Substitutions in a nanobody against a ribonuclease P protein

The target is the protein component of ribonuclease P from Zavarzinella.

Target sequence: MPRFRPYEHLRRAADFQAVYDRRRSAANGILVVYARENGMAYSRVGLSVSKKFGSAVRRNRIRRLLREAYRLSKEELPTGYDFVLVPRPRDDYALGDIRESLGKLVKQAVKKIEKDAQEPKPAEEPT

Starting nanobody, numbered sequentially along the chain: QVQLQESGGGLVQAGGSLRLSCAASGNISGIFASGWYRQAPGKERELVAGISRSGNTNYADSVKGRFTISRDNAKNTVYLQMNSLKPEDTAVYYCAVYKRPGSVWGRLYEYWGQGTQVTVSS

A model of the two together, with the target as the first chain:
Amino acid sequence: MPRFRPYEHLRRAADFQAVYDRRRSAANGILVVYARENGMAYSRVGLSVSKKFGSAVRRNRIRRLLREAYRLSKEELPTGYDFVLVPRPRDDYALGDIRESLGKLVKQAVKKIEKDAQEPKPAEEPT
Amino acid sequence: QVQLQESGGGLVQAGGSLRLSCAASGNISGIFASGWYRQAPGKERELVAGISRSGNTNYADSVKGRFTISRDNAKNTVYLQMNSLKPEDTAVYYCAVYKRPGSVWGRLYEYWGQGTQVTVSS
């Protein structure tokens, strides 16, 4: 049974910011996935749930659903990445739809990162 | 099939600096991440710093701002610059390298060095 261990959670604001600063993401009508290579043997995931979802209870329910989707999917997902999951506001969420979106969007975001590794990077800083 | 040679450990006074090196040889294609781990007596091995193929880094909270991981691709060598050392940093430091042959979804292979002792006296 897949487990979602505490060390696999992205919690610090600076770590979220590092993922956003990588500027590699994919999105659909359900979810936005941001990704960054993390230099570790395992992946971490952070959740960013907007206050516009309503009460703390409602936001916590959405967080639990996202965690469950990740836990059930993680063996099929690549390792060595920090992910930030941003759910889009919707009236309802089905676990299966979240899992399908998560799998597709992670693959898309990681593919962009892998493409960067195969291409020459800009070598100079702006002055 | 990857050999890792660590160097640069030793005894240092608190507040001092050390630079660890980890030279990789053998079949080094396909490495997606490299890092430094440490293990103090009676404790579990813990991540100190990691660096991805693209240069993205990650640090344990206890070393942020004091330690810097870097890589020289021409020499296939990863460095850990350790500044402002504390007695709590005393441990055996291990280099690790991670490969995924074929694709990012392939099986993870881990390679480890023998370890180098770092001792920080007060």

All structures here, and the effects of all sequence changes, are computed predictions rather than measurements.

Q: Step 1 makes I51L in CDR2 and W105V in CDR3. I51 grazes target G39, while W105 rests on target P78, K107 and V110. Is the pair predicted to be affinity-enhancing, affinity-reducing or affinity-neutral?

A: Affinity-neutral in the model, so the starting design remains the parent, the best design so far. L51 still grazes G39, V105 meets target L77, P78 and K107, and binder R100 gains a salt bridge to target E114. These contacts may offset the missing ring.

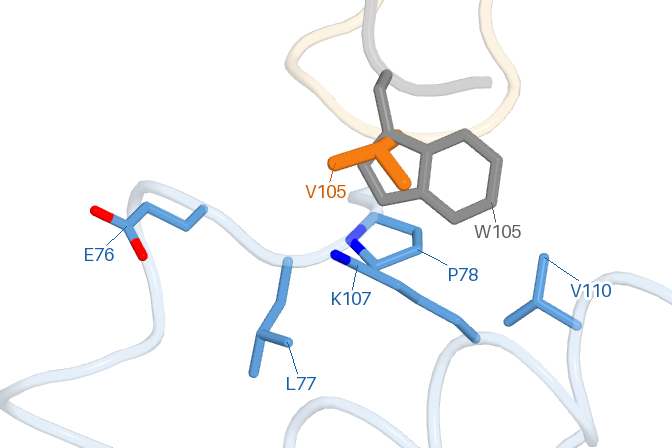
W105V, with the old side chain gray, the new one orange, and target E76, L77, P78, K107 and V110 blue. Dashes in these pictures mark polar contacts in a single prediction; the description keeps to bonds found in a majority of the models.

Q: Step 2 makes G50R and S52G in CDR2. Both original residues brush target G39, and S52 also brushes target E37. Is the variant better, worse or a tie?

A: Predicted worse, and the parent stays. No reliable binding pose emerges. Arginine may crowd a site sized for glycine, or the new glycine may loosen the loop.

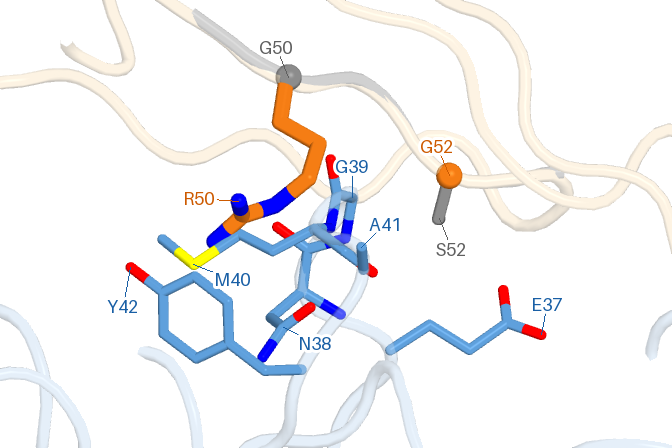
G50R and S52G overlaid on the parent's pose, near target E37, G39 and M40.

Q: Step 3 makes F32L in CDR1 and Y98Q in CDR3. F32 lightly touches target M40, T79 and G80, and Y98 lies against target A41. Is binding preserved, improved or reduced?

A: Predicted binding is reduced, and both are dropped. The model cannot place this variant with confidence. One or both rings may be needed to cover these target loops.

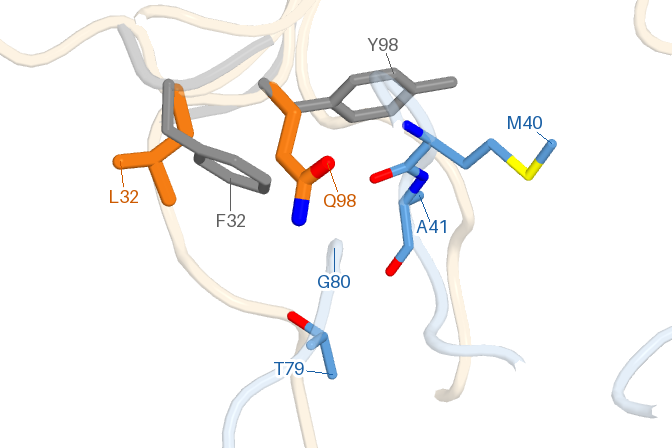
F32L and Y98Q overlaid on the parent's pose, with target M40, A41, T79 and G80.

Q: Step 4 makes S52Y, R100T and W105Y. S52 skims target E37 and G39, R100 in CDR3 hydrogen-bonds to target T79, including its backbone, and W105 covers target P78, K107 and V110. Does the nanobody bind more or less avidly?

A: Less avidly, the prediction suggests, so the parent stands. The pose is uncertain. Threonine probably lacks the reach for arginine's hydrogen bonds, but any of the three could be responsible.

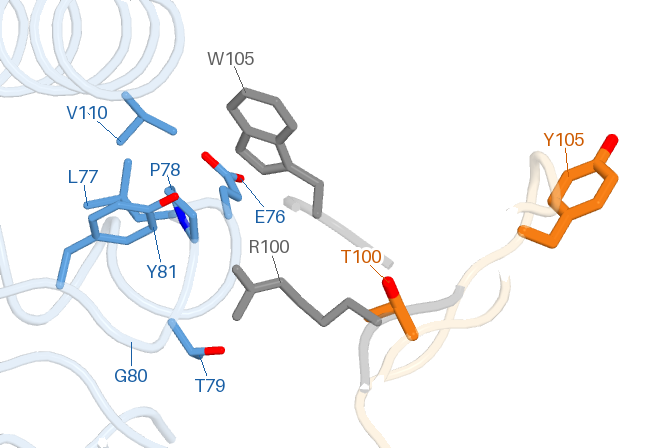
W105Y and R100T overlaid on the parent's pose, near target P78, T79 and V110.

Q: Step 5 makes N56L in CDR2. N56 leans on target R36 and hydrogen-bonds to the backbone of target E37. How should its effect on affinity be categorised?

A: Affinity-reducing by prediction, so N56 stays. There is no dependable pose to inspect. Leucine is similar in size, but its side chain cannot hydrogen-bond, which may explain the loss.

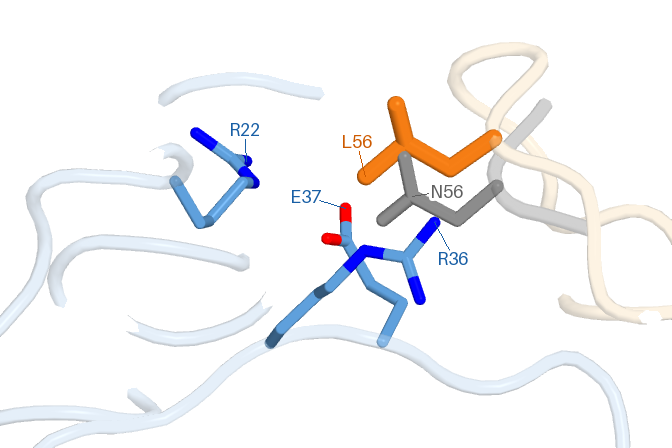
N56L beside target R22, R36 and E37.

Q: Step 6 makes G106Y and L108Y in CDR3. G106 has no consistent target contact, and L108 touches target A41. Better, worse or tie?

A: Better in the model, and this becomes the parent. Y106 lies along target E75, E76 and L77, while Y108 keeps A41 and adds target T79. Binder A33 picks up target M40. Meanwhile, binder R53 loses its salt bridges to target E37 and E114, and binder V104 leaves E114. The broader aromatic packing seems to outweigh those losses, though neither tyrosine can be credited alone.

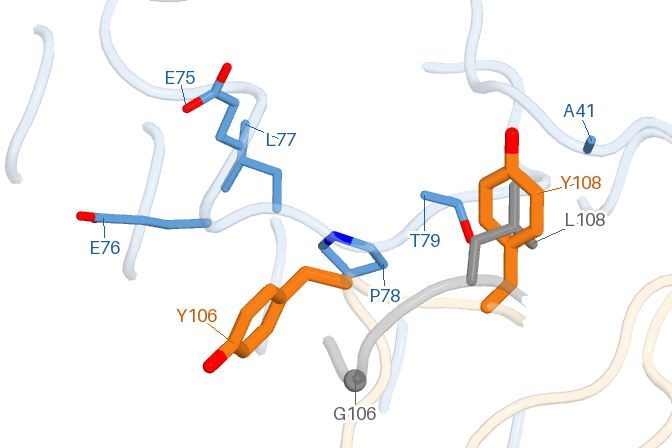
G106Y and L108Y, with the old binder overlaid on the new pose, near target A41 and E75 to T79.

Q: Step 7 makes S34F in CDR1, with N56A and Y106F. S34 grazes target G39, N56 engages target R36 and E37, and Y106 spans target E75 to L77. Is binding preserved, improved or reduced?

A: Computed binding is reduced, and none is kept. F34 still only grazes G39. A56 touches E37 but loses the hydrogen bond and R36, and F106 loses E75. Binder F32 also leaves target G80, although binder R53 regains its bridge to target E114. Thinner contact at several sites is a plausible cause.

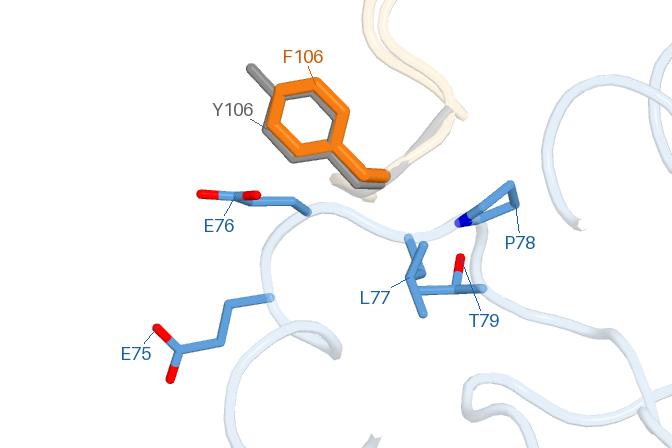
Y106F beside target E75 to T79.

Q: Step 8 makes N56H and W105V. N56 holds target R36 and E37. W105 sits on target P78, K107 and V110, and in this parent shares a backbone hydrogen bond with target T79. Is binding more or less avid?

A: Less avid, according to the model, and the parent is unchanged. No trustworthy pose results. Since W105V is tolerated in step 1, suspicion falls on histidine, but that earlier test has a different parent and a different companion substitution.

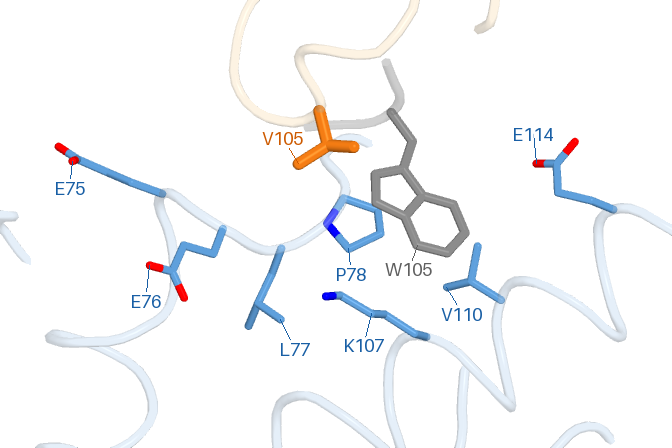
W105V near target L77, P78, K107 and V110.

Q: Step 9 makes F32Y, S54T and N56Y. F32 rests on target G80, S54 in CDR2 hydrogen-bonds to target E37, and N56 contacts target R36 and E37. Is the set affinity-enhancing, affinity-reducing or affinity-neutral?

A: Affinity-enhancing as modelled, and all three enter the parent. Y32 contacts target A41, T79 and G80, hydrogen-bonding to T79 and the A41 backbone. T54 keeps the E37 bond and reaches target A117. Y56 gives up asparagine's hydrogen bond but spreads over target R22, R36 and E37. The backbone of binder T57 bonds to R36, while binder N58 leaves target M40.

The added hydroxyl at 32 and a broad ring against the arginines at 56 could both help, but their shares cannot be separated.

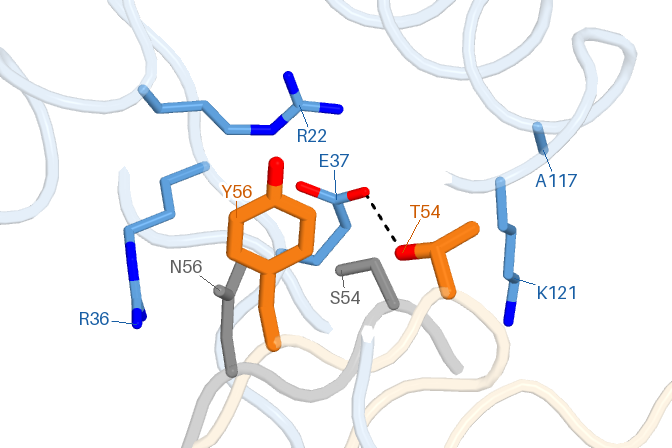
N56Y and S54T near target R22, R36, E37 and A117.

Q: Step 10 makes G30R in CDR1 and V104T in CDR3. Neither residue steadily touches the target in this parent. Which tag fits: better, worse or tie?

A: A predicted tie, so neither is carried forward. The new side chains also find no lasting contact, which probably explains the indifference.

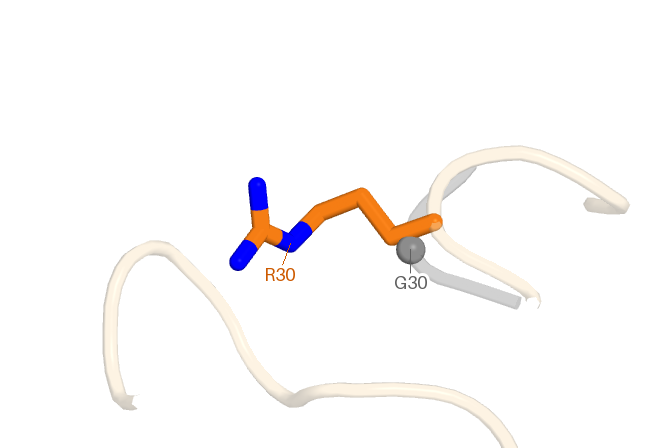
G30R, with no target residue near enough to draw.

Q: Step 11 makes Y56M and R100Q. Y56 covers target R22, R36 and E37, and R100 hydrogen-bonds to target T79. Is binding preserved, improved or reduced?

A: Predicted binding is greatly reduced, and the parent stays. M56 retains only E37, and Q100 scarcely reaches T79. Binder T54 gains packing against E37, apparently too little to make up for weakening two separate anchors.

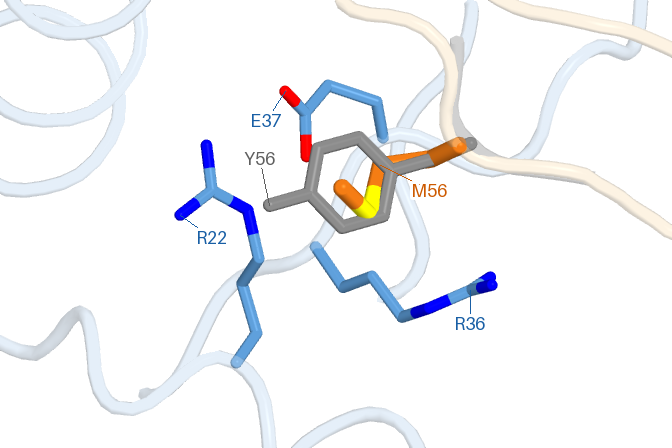
Y56M beside target R22, R36 and E37.

Q: Step 12 makes Y32T and R100Y. Y32 hydrogen-bonds to target A41 and T79 and touches target G80, while R100 also bonds to T79. Does the variant bind more or less avidly?

A: Far less avidly, by prediction, and it is discarded. Its placement is unresolved. Both substitutions remove partners of T79, so a likely cause is the loss of hydrogen bonds around that residue.

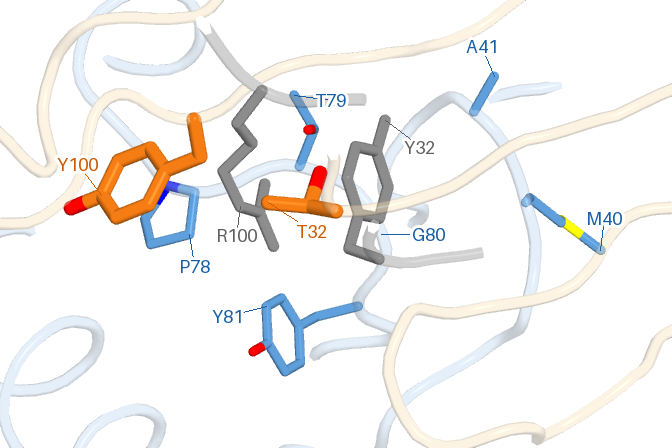
R100Y and Y32T near target A41, T79 and G80.

Q: Step 13 makes Y106R and Y108E. Y106 lies against target E75 and E76, and Y108 against target A41 and T79. Which affinity category applies?

A: Strongly affinity-reducing in the model, so both tyrosines stay. No convincing pose is found. Arginine might seem to suit the two target glutamates, but any attraction may be outweighed by lost ring packing or by placing a charge beside A41.

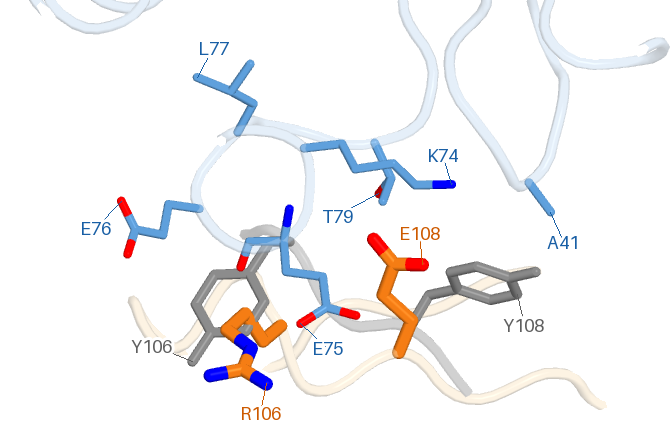
Y108E and Y106R overlaid on the parent's pose, near target A41, E75, E76 and T79.

Q: Step 14 makes Y106I alone, replacing the ring that rests on target E75 and E76. Better, worse or tie?

A: Predicted worse, and Y106 is retained. I106 touches both glutamates and target L77 too, so the list of contacts does not explain the drop. Tyrosine's flat face or hydroxyl may suit this polar patch better.

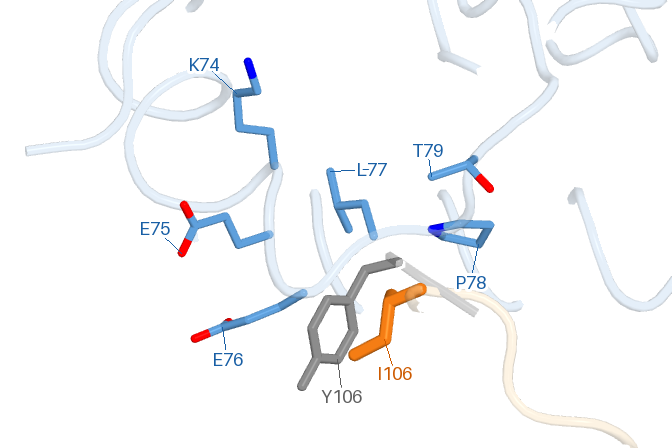
Y106I near target E75, E76 and L77.

Q: Step 15 makes V104T and Y109E in CDR3, where neither residue keeps steady contact with the target. Is binding preserved, improved or reduced?

A: Predicted binding is improved, and both join the parent. Neither new residue makes a stable target contact, so the contacts offer no explanation. The tie with V104T in step 10 hints at Y109E, perhaps acting through loop shape or charge, but it is not tested alone.

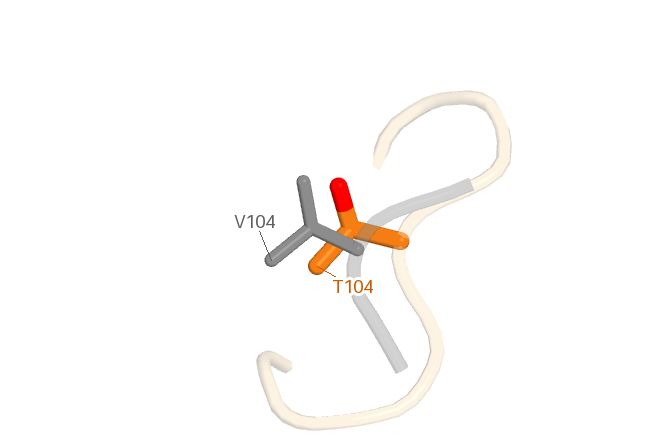
V104T, with no target residue near enough to draw.

Q: Step 16 makes Y98F, removing the hydroxyl from a ring that sits against target M40 and A41. Does the nanobody bind more or less avidly?

A: More avidly, the model suggests, and F98 is kept. It touches the same two residues, so no new contact accounts for the gain. This fairly nonpolar spot may favor a ring with no hydroxyl to strip of water.

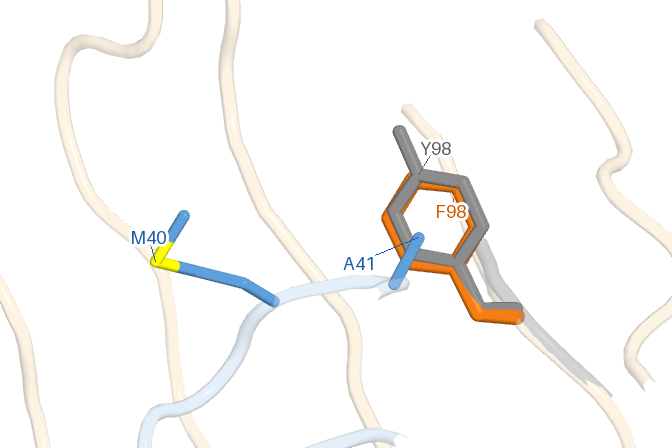
Y98F beside target M40 and A41.

The best design overall carries F32Y, S54T, N56Y, Y98F, V104T, G106Y, L108Y and Y109E. It is predicted to be far better than the start, with a confidently modelled interface.

Final sequence: QVQLQESGGGLVQAGGSLRLSCAASGNISGIYASGWYRQAPGKERELVAGISRTGYTNYADSVKGRFTISRDNAKNTVYLQMNSLKPEDTAVYYCAVFKRPGSTWYRYEEYWGQGTQVTVSS

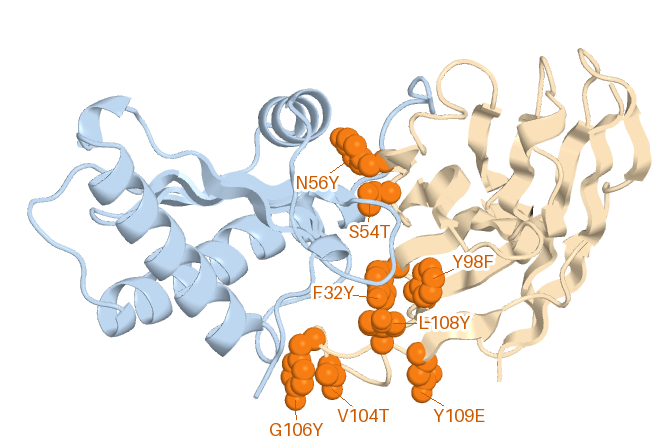
The final complex, with the target pale blue, the binder pale orange and the side chains that differ from the start as orange spheres.

Against this target, the predictions favor aromatic packing supported by hydrogen bonds. Around target M40, A41 and T79, they favor binder tyrosines at 32 and 108, a nonpolar phenylalanine at 98 and the long hydrogen-bond donor arginine at 100. In CDR2, they favor tyrosine at 56 against target R22 and R36, with a small hydroxyl side chain at 54 for target E37. Tyrosine at 106 suits target E75 and E76. Binder W105 covers target P78, K107 and V110, though valine is tolerated there in one setting. Framework L47 on target M40 and the salt bridge from binder D61 to target R12 persist but are untested.

The predictions argue against aliphatic replacements at 56 or 106, and against combinations that remove R100, put charges at 106 and 108, or add bulk at 50 or 52. They also favor T104 with E109, away from direct contact. The clearest preferences come from single substitutions, at 56, 98 and 106, while the rest depend on changes made together.